Engineer: The target is a DUF4158 domain-containing protein from the Bacillus cereus group: MTSIERTAYPRFKQNLTRKELNEIYTVTYEENQFAHRVARGTIPVFSLLVMLKSFQRLGYFPRPKDIPSVVIHHIRSSLRISNETEPNFRTKSIYRHQKVIREHLQVLPFGKDALHVATNAIYKASQVMDNPADLINVSIEELIKERYELPAFS
The starting design is a 93-residue minibinder: DKYAEIPIDGNRIIIRVRREKGLYVIRIRASDKKIFKKIKKKIKEEISAKFTVDPDTFRVSLQDLILILAVIPDFLEGSEEPEEFFFLLLKLE

Backbone model:
């Protein structure tokens, strides 16, 4: 846990300001149109957009419990839906939504190919550095450059 | 004294790694003898012919550790969990 915090691995910022929420987490018209093409109904559309905005920030899909409530509230307000509407991430369609989000953003999934990209980058970097956090940062940069989803930290 | 243990593919393969004075000690166990034999053969090809394995344990440099970890996913079927390999180095920090 502490070790990952010493890397550039993306995480939600603590204490987000209203300006940051507006700039980062406001759903655009195009994003709303995308969500309505993929999902049907208020809760599925809302849930998909929470995942989309999270993925755009993080490069991976976070665990639902790690999404700040202020981010969820901002997206809800951006969509002008009821304050009592909650996202639902416990559906069988969640993996299809994740796949469609990756395709929409032109991001390759984290799998064997991504792992080979990351290990090759680490191998080359290890010739001149030996700090694990620095090696992980090199691999993160290479994964992003090559358009891969980042591995989810658990 | 820091170590990590990663079960893979429903515990068919278990990797234990610890850091030891700038080297890494790796223990690889596989419940399927055929898989274990193929993994050892591939590792020997990647690292060197002088590579020695004390039944299921060997000592390697950081670079050789990375090569070994890149090989093991090739023996997994279906949806593997490659994220554990990515974060292994942080667990040993």
């Amino acid at each position: 846990m502490t070790s990952i915090e010493r890397t550039a691995y993306p995480r939600f910022k603590q204490n987000l300001t209203r300006k940051e929420l507006n700039e980062i987490y406001t759903v655009t018209y195009e994003e709303n149109q995308f969500a309505h093409r993929v999902a049907r109904g208020t809760i599925p559309v809302f849930s998909l957009l929470v995942m989309l905005k999270s993925f755009q920030r993080l490069g991976y899909f976070p665990r639902p419990k790690d999404i700040p409530s202020v981010v969820i509230h901002h997206i809800r307000s951006s969509l002008r839906i009821s304050n009592e509407t909650e996202p639902n991430f416990r559906t069988k369609s969640i993996y299809r939504h994740q796949k469609v989000i990756r395709e929409h953003l032109q991001v390759l999934p984290f799998g064997k190919d991504a792992l080979h990209v990351a290990t090759n980058a680490i191998y080359k970097a290890s010739q001149v550095m030996d700090n694990p956090a620095d090696l992980i940062n090199v691999s993160i940069e290479e994964l992003i450059k090559e358009r891969y989803e980042l591995p989810a930290f658990s | 004294d820091k170590y990590a243990e990663i079960p893979i593919d429903g515990n068919r393969i278990i990797i234990r790694v610890r850091r030891e004075k700038g080297l890494y000690v790796i223990r690889i166990r596989a419940s399927d003898k055929k898989i274990f034999k193929k993994i050892k053969k591939k590792i020997k090809e990647e690292i060197s012919a002088k590579f020695t394995v004390d039944p299921d344990t060997f000592r390697v440099s950081l670079q050789d550790l990375i090569l070994i970890l890149a090989v093991i996913p090739d023996f997994l079927e279906g949806s593997e969990e490659p994220e554990e390999f990515f974060f292994l180095l942080l667990k040993l920090e």
How does it sit?

Analyst: Binder helix 2 lies along the target's helix from Leu115 to Ser126. Helix 3 sets Phe86, Phe87 and Leu90 against a largely hydrophobic surface including target Ile4, Phe110, Ile136 and Pro151. All structures and outcomes here come from computation, not experiment.

Engineer: The first trial changes the binder by Leu62Phe, Leu67Asp and Leu90Trp. The leucines touch target Ser126, Tyr123 and the Ile4/Ile136 patch, respectively. Is that bad news for binding?

Analyst: Yes, predicted binding suffers, and no reliable pose emerges. The larger rings may crowd their sites, or aspartate may suit Tyr123 poorly. The start remains our template, the best design so far.

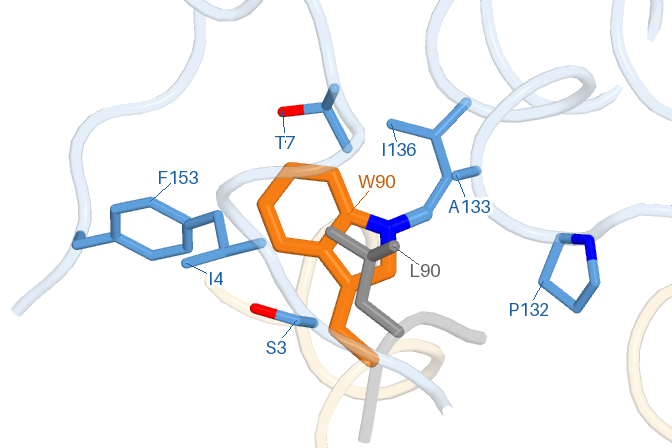
Leu90Trp near target Ile4, Pro132 and Ile136, with the old side chain gray, the new one orange and target residues blue. Dashes in these pictures mark polar contacts in a single prediction; some don't hold up in repeat predictions, and the text doesn't count them.

Engineer: How would you describe the impact of Ala70Gln, Glu83Gln and Glu93Leu? Ala70 touches target Thr119, Glu83 meets Phe110 and Pro151, and Glu93 hydrogen-bonds to Ser3 and forms a salt bridge with Arg6.

Analyst: Strongly positive, by prediction, so this becomes the template. Gln70 hydrogen-bonds to target Thr119 and Asn120, Gln83 to Ala152's backbone, and Leu93 only grazes the target. The new bonds may help, as may shedding two charges beside hydrophobic surface.

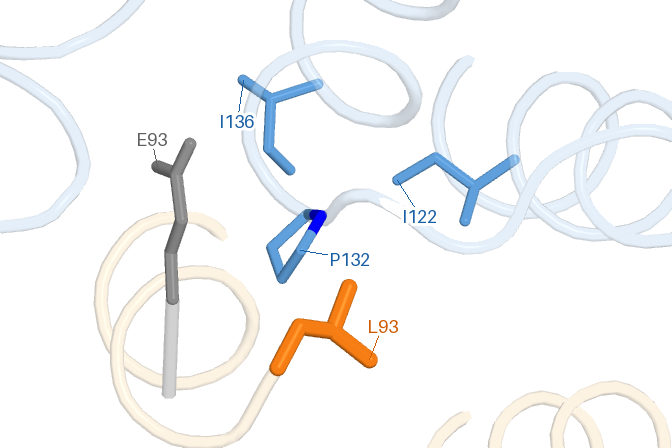
Glu93Leu near target Ile122, Pro132 and Ile136, with the old binder overlaid on the new pose.

Engineer: Leu62 rests on target Ser126 and Asp130, and Phe86 on Phe110, Ala118 and Pro151. Do Leu62Met and Phe86Ser weaken binding?

Analyst: Yes, sharply in the prediction, leaving no dependable pose. Serine probably cannot fill the ring's hydrophobic space, though methionine may contribute.

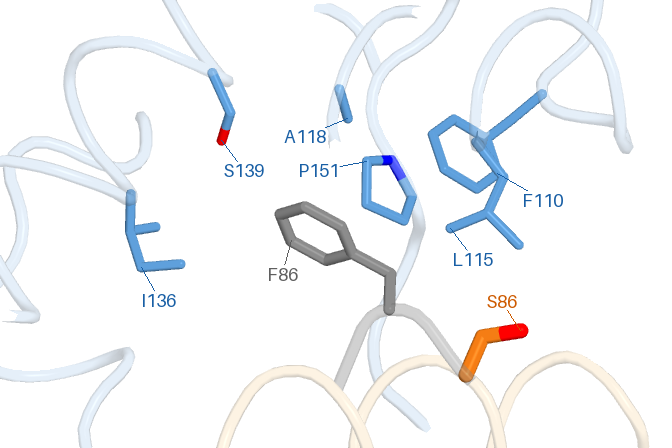
Phe86Ser, overlaid on the earlier pose, near target Phe110, Ala118 and Pro151.

Engineer: Gln63 contacts target Tyr123 and hydrogen-bonds to Ser126's backbone, while Glu77, in a loop, has no steady partner. Are Gln63Phe and Glu77Gln enhancing, neutral or detrimental?

Analyst: Severely detrimental to predicted affinity, with the binder's placement uncertain. Phenylalanine's side chain cannot make that hydrogen bond, a plausible cause.

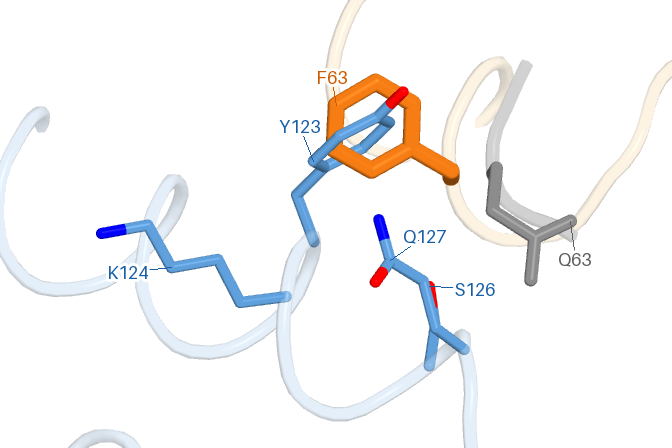
Gln63Phe, overlaid on the earlier pose, near target Tyr123 and Ser126.

Engineer: Take Gln83Met and Phe86Val. Both original residues touch target Phe110 and Pro151, and Gln83 bonds to Ala152's backbone. Does the variant outperform the template?

Analyst: No, it is predicted to underperform badly and finds no convincing pose. Methionine gives up the amide, and valine, although hydrophobic, may be too short.

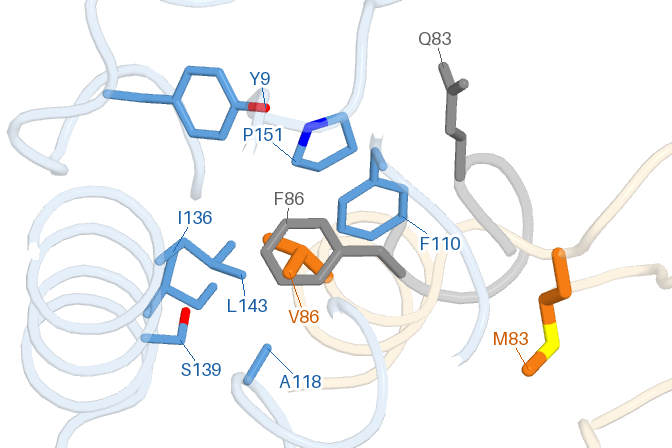
Phe86Val and Gln83Met near target Phe110, Ala118 and Pro151.

Engineer: Phe86 sits against target Phe110 and Ala118, and Phe87 against Ile4 and Pro151 through Phe153. Do Phe86Trp and Phe87Val spell trouble?

Analyst: Yes, modelled binding drops. Trp86 hydrogen-bonds to target Tyr9, but Val87 hardly makes contact. The pose shifts and helix 2 loses contacts with target Thr119, Ile122 and Tyr123, perhaps because tryptophan is too bulky.

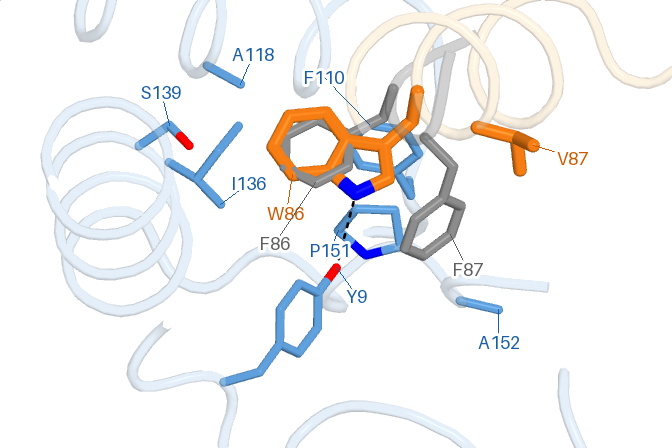
Phe86Trp and Phe87Val near target Tyr9, Phe110 and Pro151.

Engineer: What is the impact of Pro82Ser and Phe87Leu? Pro82 touches target Phe110 through Lys112 and Leu115, while Phe87 covers Ile4 and Pro151 through Phe153.

Analyst: Positive, the predictions say, and both carry forward. Each new side chain touches less, but binder Leu76 gains a hydrogen bond to target Lys112, and Ser79 one to Phe110's backbone. Removing the rigid proline may let this stretch settle closer.

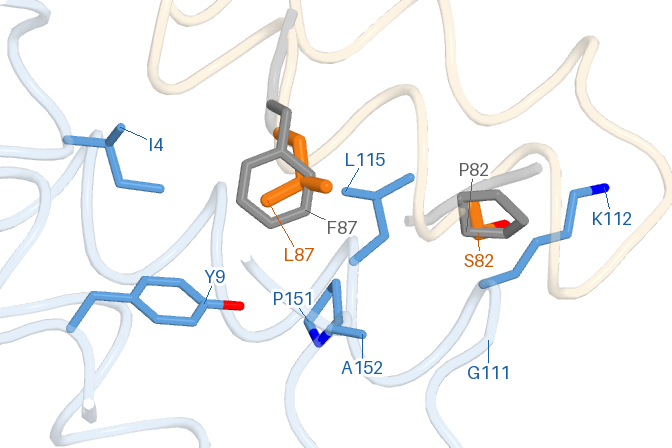
Pro82Ser and Phe87Leu near target Gly111, Lys112 and Pro151.

Engineer: Ile66 contacts target Ile122 and Tyr123, Ser82 contacts Phe110 and Gly111, and Leu87 contacts Pro151. Do Ile66Phe, Ser82Asn and Leu87Arg weaken binding?

Analyst: Yes, computed binding falls steeply. Asn82 touches more and Arg87 bonds to target Ala152's backbone, but Phe66 loses Tyr123, and the binder's bonds from Gln70 to Asn120 and Leu76 to Lys112 disappear. Bulk at 66 or charge at 87 could be responsible.

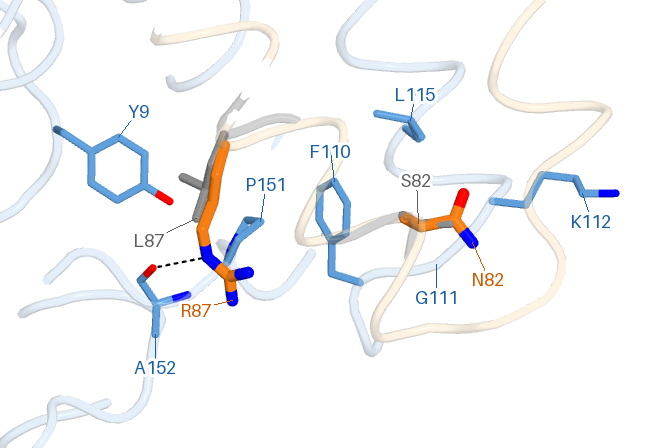
Ser82Asn and Leu87Arg near target Phe110, Lys112 and Ala152.

Engineer: Classify Leu67Arg with Gln70Ser. Leu67 leans on target Tyr123, and Gln70 hydrogen-bonds to Thr119 and Asn120.

Analyst: Neutral for predicted affinity, so the template stands. Arg67 still meets Tyr123, presumably through its long carbon stem. Ser70 just brushes Thr119, suggesting glutamine's bonds are dispensable, unless arginine compensates.

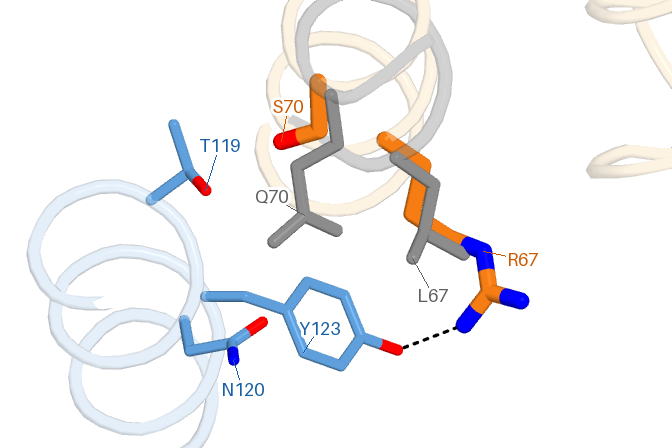
Gln70Ser and Leu67Arg near target Thr119, Asn120 and Tyr123.

Engineer: Ser79 bonds to target Phe110's backbone, and Leu87 touches Pro151. Does Ser79Asn with Leu87Phe beat the template?

Analyst: Yes, it is expected to bind better and takes over. Asn79 nestles against target Phe110 and Gly111, the restored ring reaches Ile4, Tyr9, Pro151 and Ala152, and binder Asp74 bonds to His116. Broader packing may explain it, though neither change is isolated.

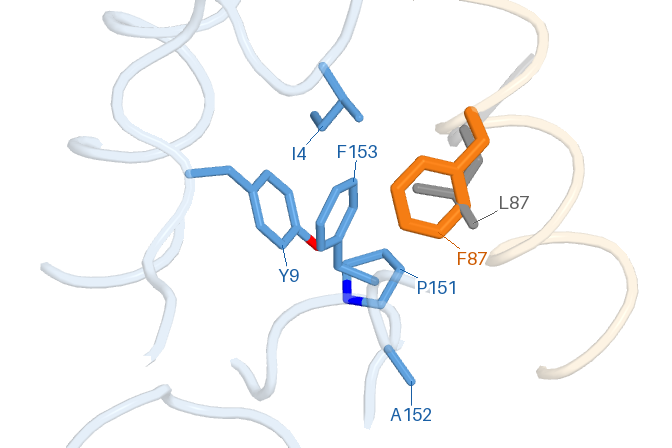
Leu87Phe near target Ile4, Tyr9, Pro151 and Ala152.

Engineer: Asn79 lies against target Phe110 and Gly111, and Lys91 against Met1. Are Asn79Asp and Lys91Ser bad news?

Analyst: No, the prediction is about level, and neither is kept. The similarly shaped Asp79 holds the same contacts, while Ser91 has no steady partner, so the Met1 contact seems to matter little.

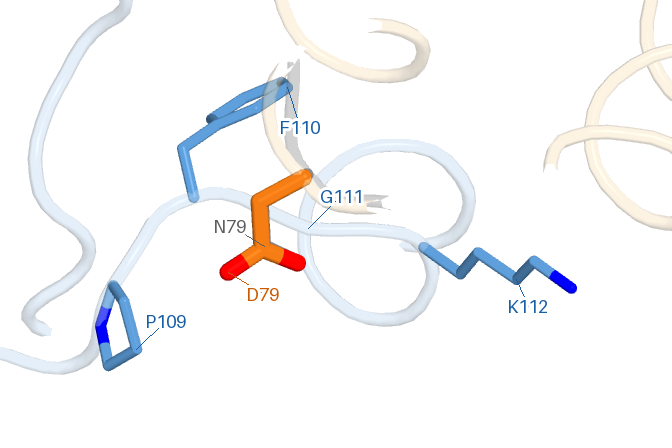
Asn79Asp near target Phe110, Gly111 and Lys112.

Engineer: How would you describe Gln63Met with Gln70Tyr? Gln63 bonds to target Ser126's backbone, and Gln70 to Thr119 and Asn120.

Analyst: Very negative for predicted binding, with no trustworthy pose. Since serine is tolerated at 70, I suspect tyrosine's bulk or the missing amide at 63.

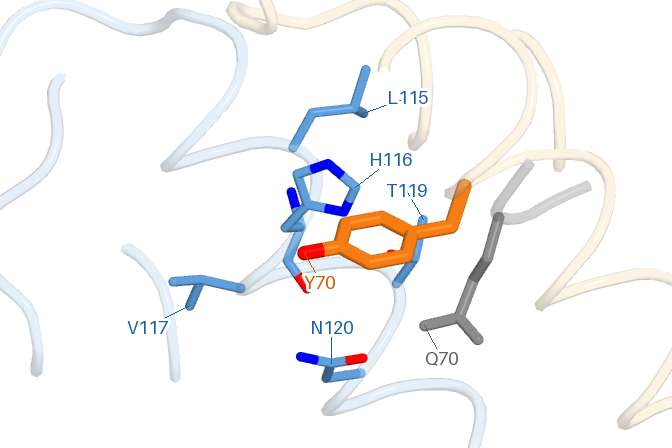
Gln70Tyr, overlaid on the earlier pose, near target His116, Thr119 and Asn120.

Engineer: Phe86 contacts target Phe110, Leu115, Ala118, Leu143 and Pro151, and Phe87 spans Ile4, Tyr9, Pro151 and Ala152. Do Phe86Gln and Phe87Leu weaken binding?

Analyst: Yes, greatly, as modelled. Gln86 loses target Ala118 and Leu143, and Leu87 loses Ile4 and Tyr9. Leucine at 87 has appeared in an improved design, so a polar amide in the hydrophobic site at 86 is the likelier problem.

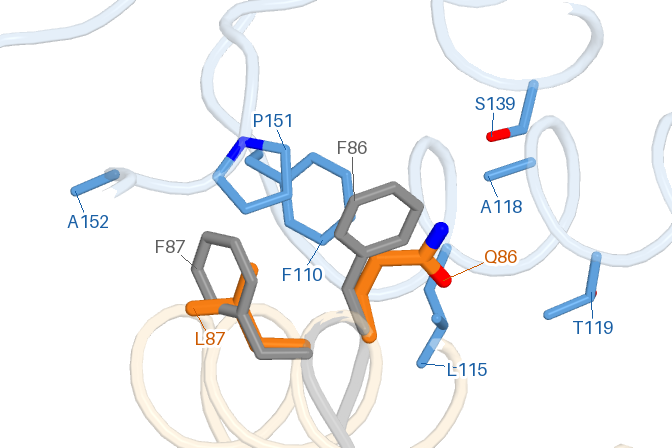
Phe86Gln and Phe87Leu near target Phe110, Ala118 and Pro151.

Engineer: Classify Leu62Ala, Gln63Gly and Gln70Thr. Leu62 touches target Ser126 and Asp130, Gln63 bonds to Ser126, and Gln70 to Thr119 and Asn120.

Analyst: Heavily detrimental by prediction, and no clear pose forms. Trimming 62 and 63 probably removes their grip around Ser126, and glycine may loosen the helix.

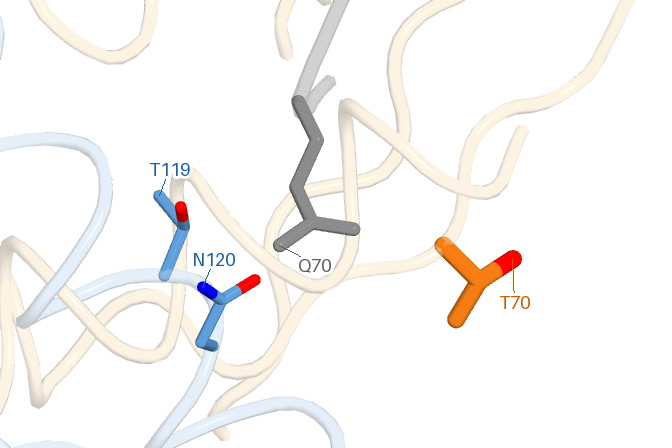
Gln70Thr, overlaid on the earlier pose, near target Thr119 and Asn120.

Engineer: Pro73 rests on target Leu115 and His116, and Glu77 has no lasting contact. Does Pro73Gly with Glu77Asp outperform the template?

Analyst: Yes, predicted binding improves, making this the template. Gly73 scarcely touches the target and Asp77 stays free, but binder Gln70 now meets His116, and Asp74's backbone bonds to Lys112. Added flexibility may let these neighbours adjust.

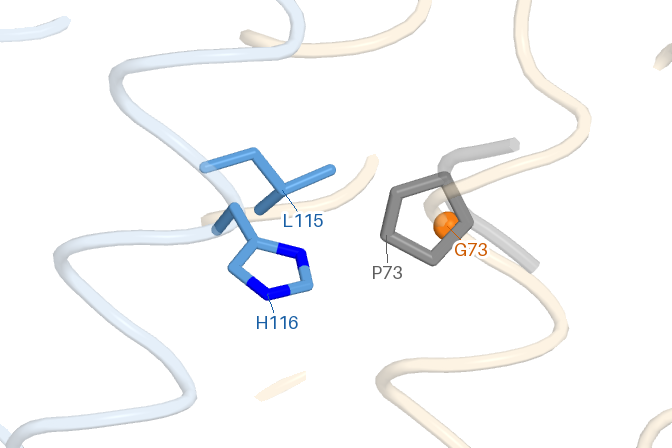
Pro73Gly near target Leu115 and His116.

Engineer: Leu67 touches target Tyr123, and Phe87 touches Ile4, Tyr9, Pro151 and Ala152. Are Leu67Lys and Phe87Leu bad news?

Analyst: No, expected binding is much the same, and the template stays. Lys67 keeps Tyr123, as arginine does. Leu87 retains only Tyr9 and Pro151, perhaps offset by binder Phe86 gaining target Leu115 and Ser139.

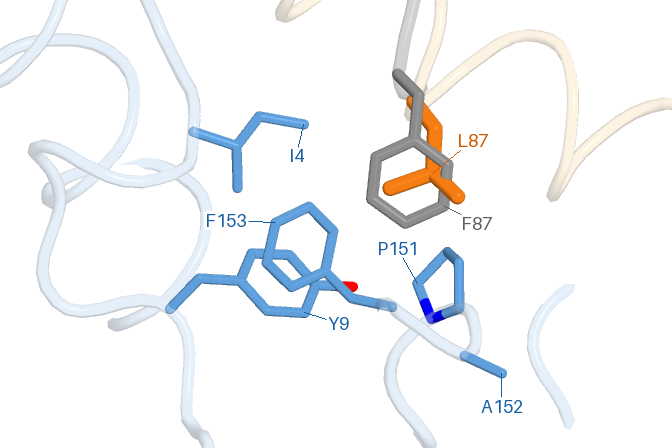
Phe87Leu near target Ile4, Tyr9 and Pro151.

Engineer: Which design is best overall?

Analyst: The one carrying Ala70Gln, Pro73Gly, Glu77Asp, Ser79Asn, Pro82Ser, Glu83Gln and Glu93Leu, predicted to bind far better than the start: DKYAEIPIDGNRIIIRVRREKGLYVIRIRASDKKIFKKIKKKIKEEISAKFTVDPDTFRVSLQDLILILQVIGDFLDGNEESQEFFFLLLKLL

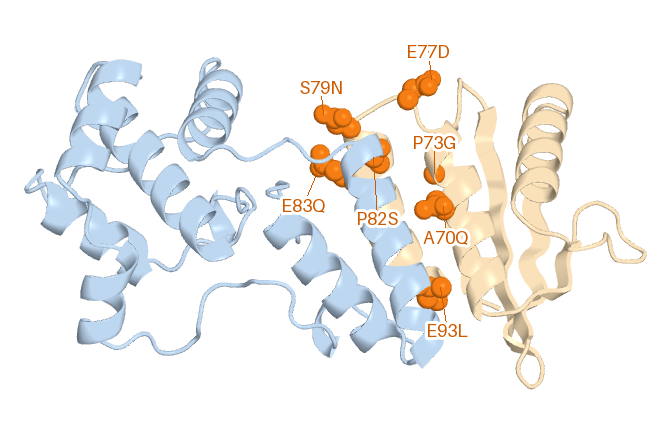
The whole final complex, target pale blue and binder pale orange, with side chains that differ from the start as orange spheres.

Engineer: What does this target want from a binder?

Analyst: The predictions favor phenylalanine at binder position 86, against target Phe110, Ala118, Leu143 and Pro151, supported by phenylalanine or leucine at 87 and leucine at 90. Along the target's helix, they favor Leu62 and Gln63 beside Ser126, and Ile66 against Ile122 and Tyr123. Position 67 accepts leucine, arginine or lysine, and 70 glutamine or serine. Glycine at 73 and serine at 82 accompany gains and new hydrogen bonds to target Lys112, while uncharged residues at 83 and 93 accompany the largest gain.

They argue against smaller, polar or bulkier residues at 86, replacing Leu62 or Gln63, and adding aromatic bulk at 66, 70 or 90. Every trial combines changes, so each single-position preference remains an inference.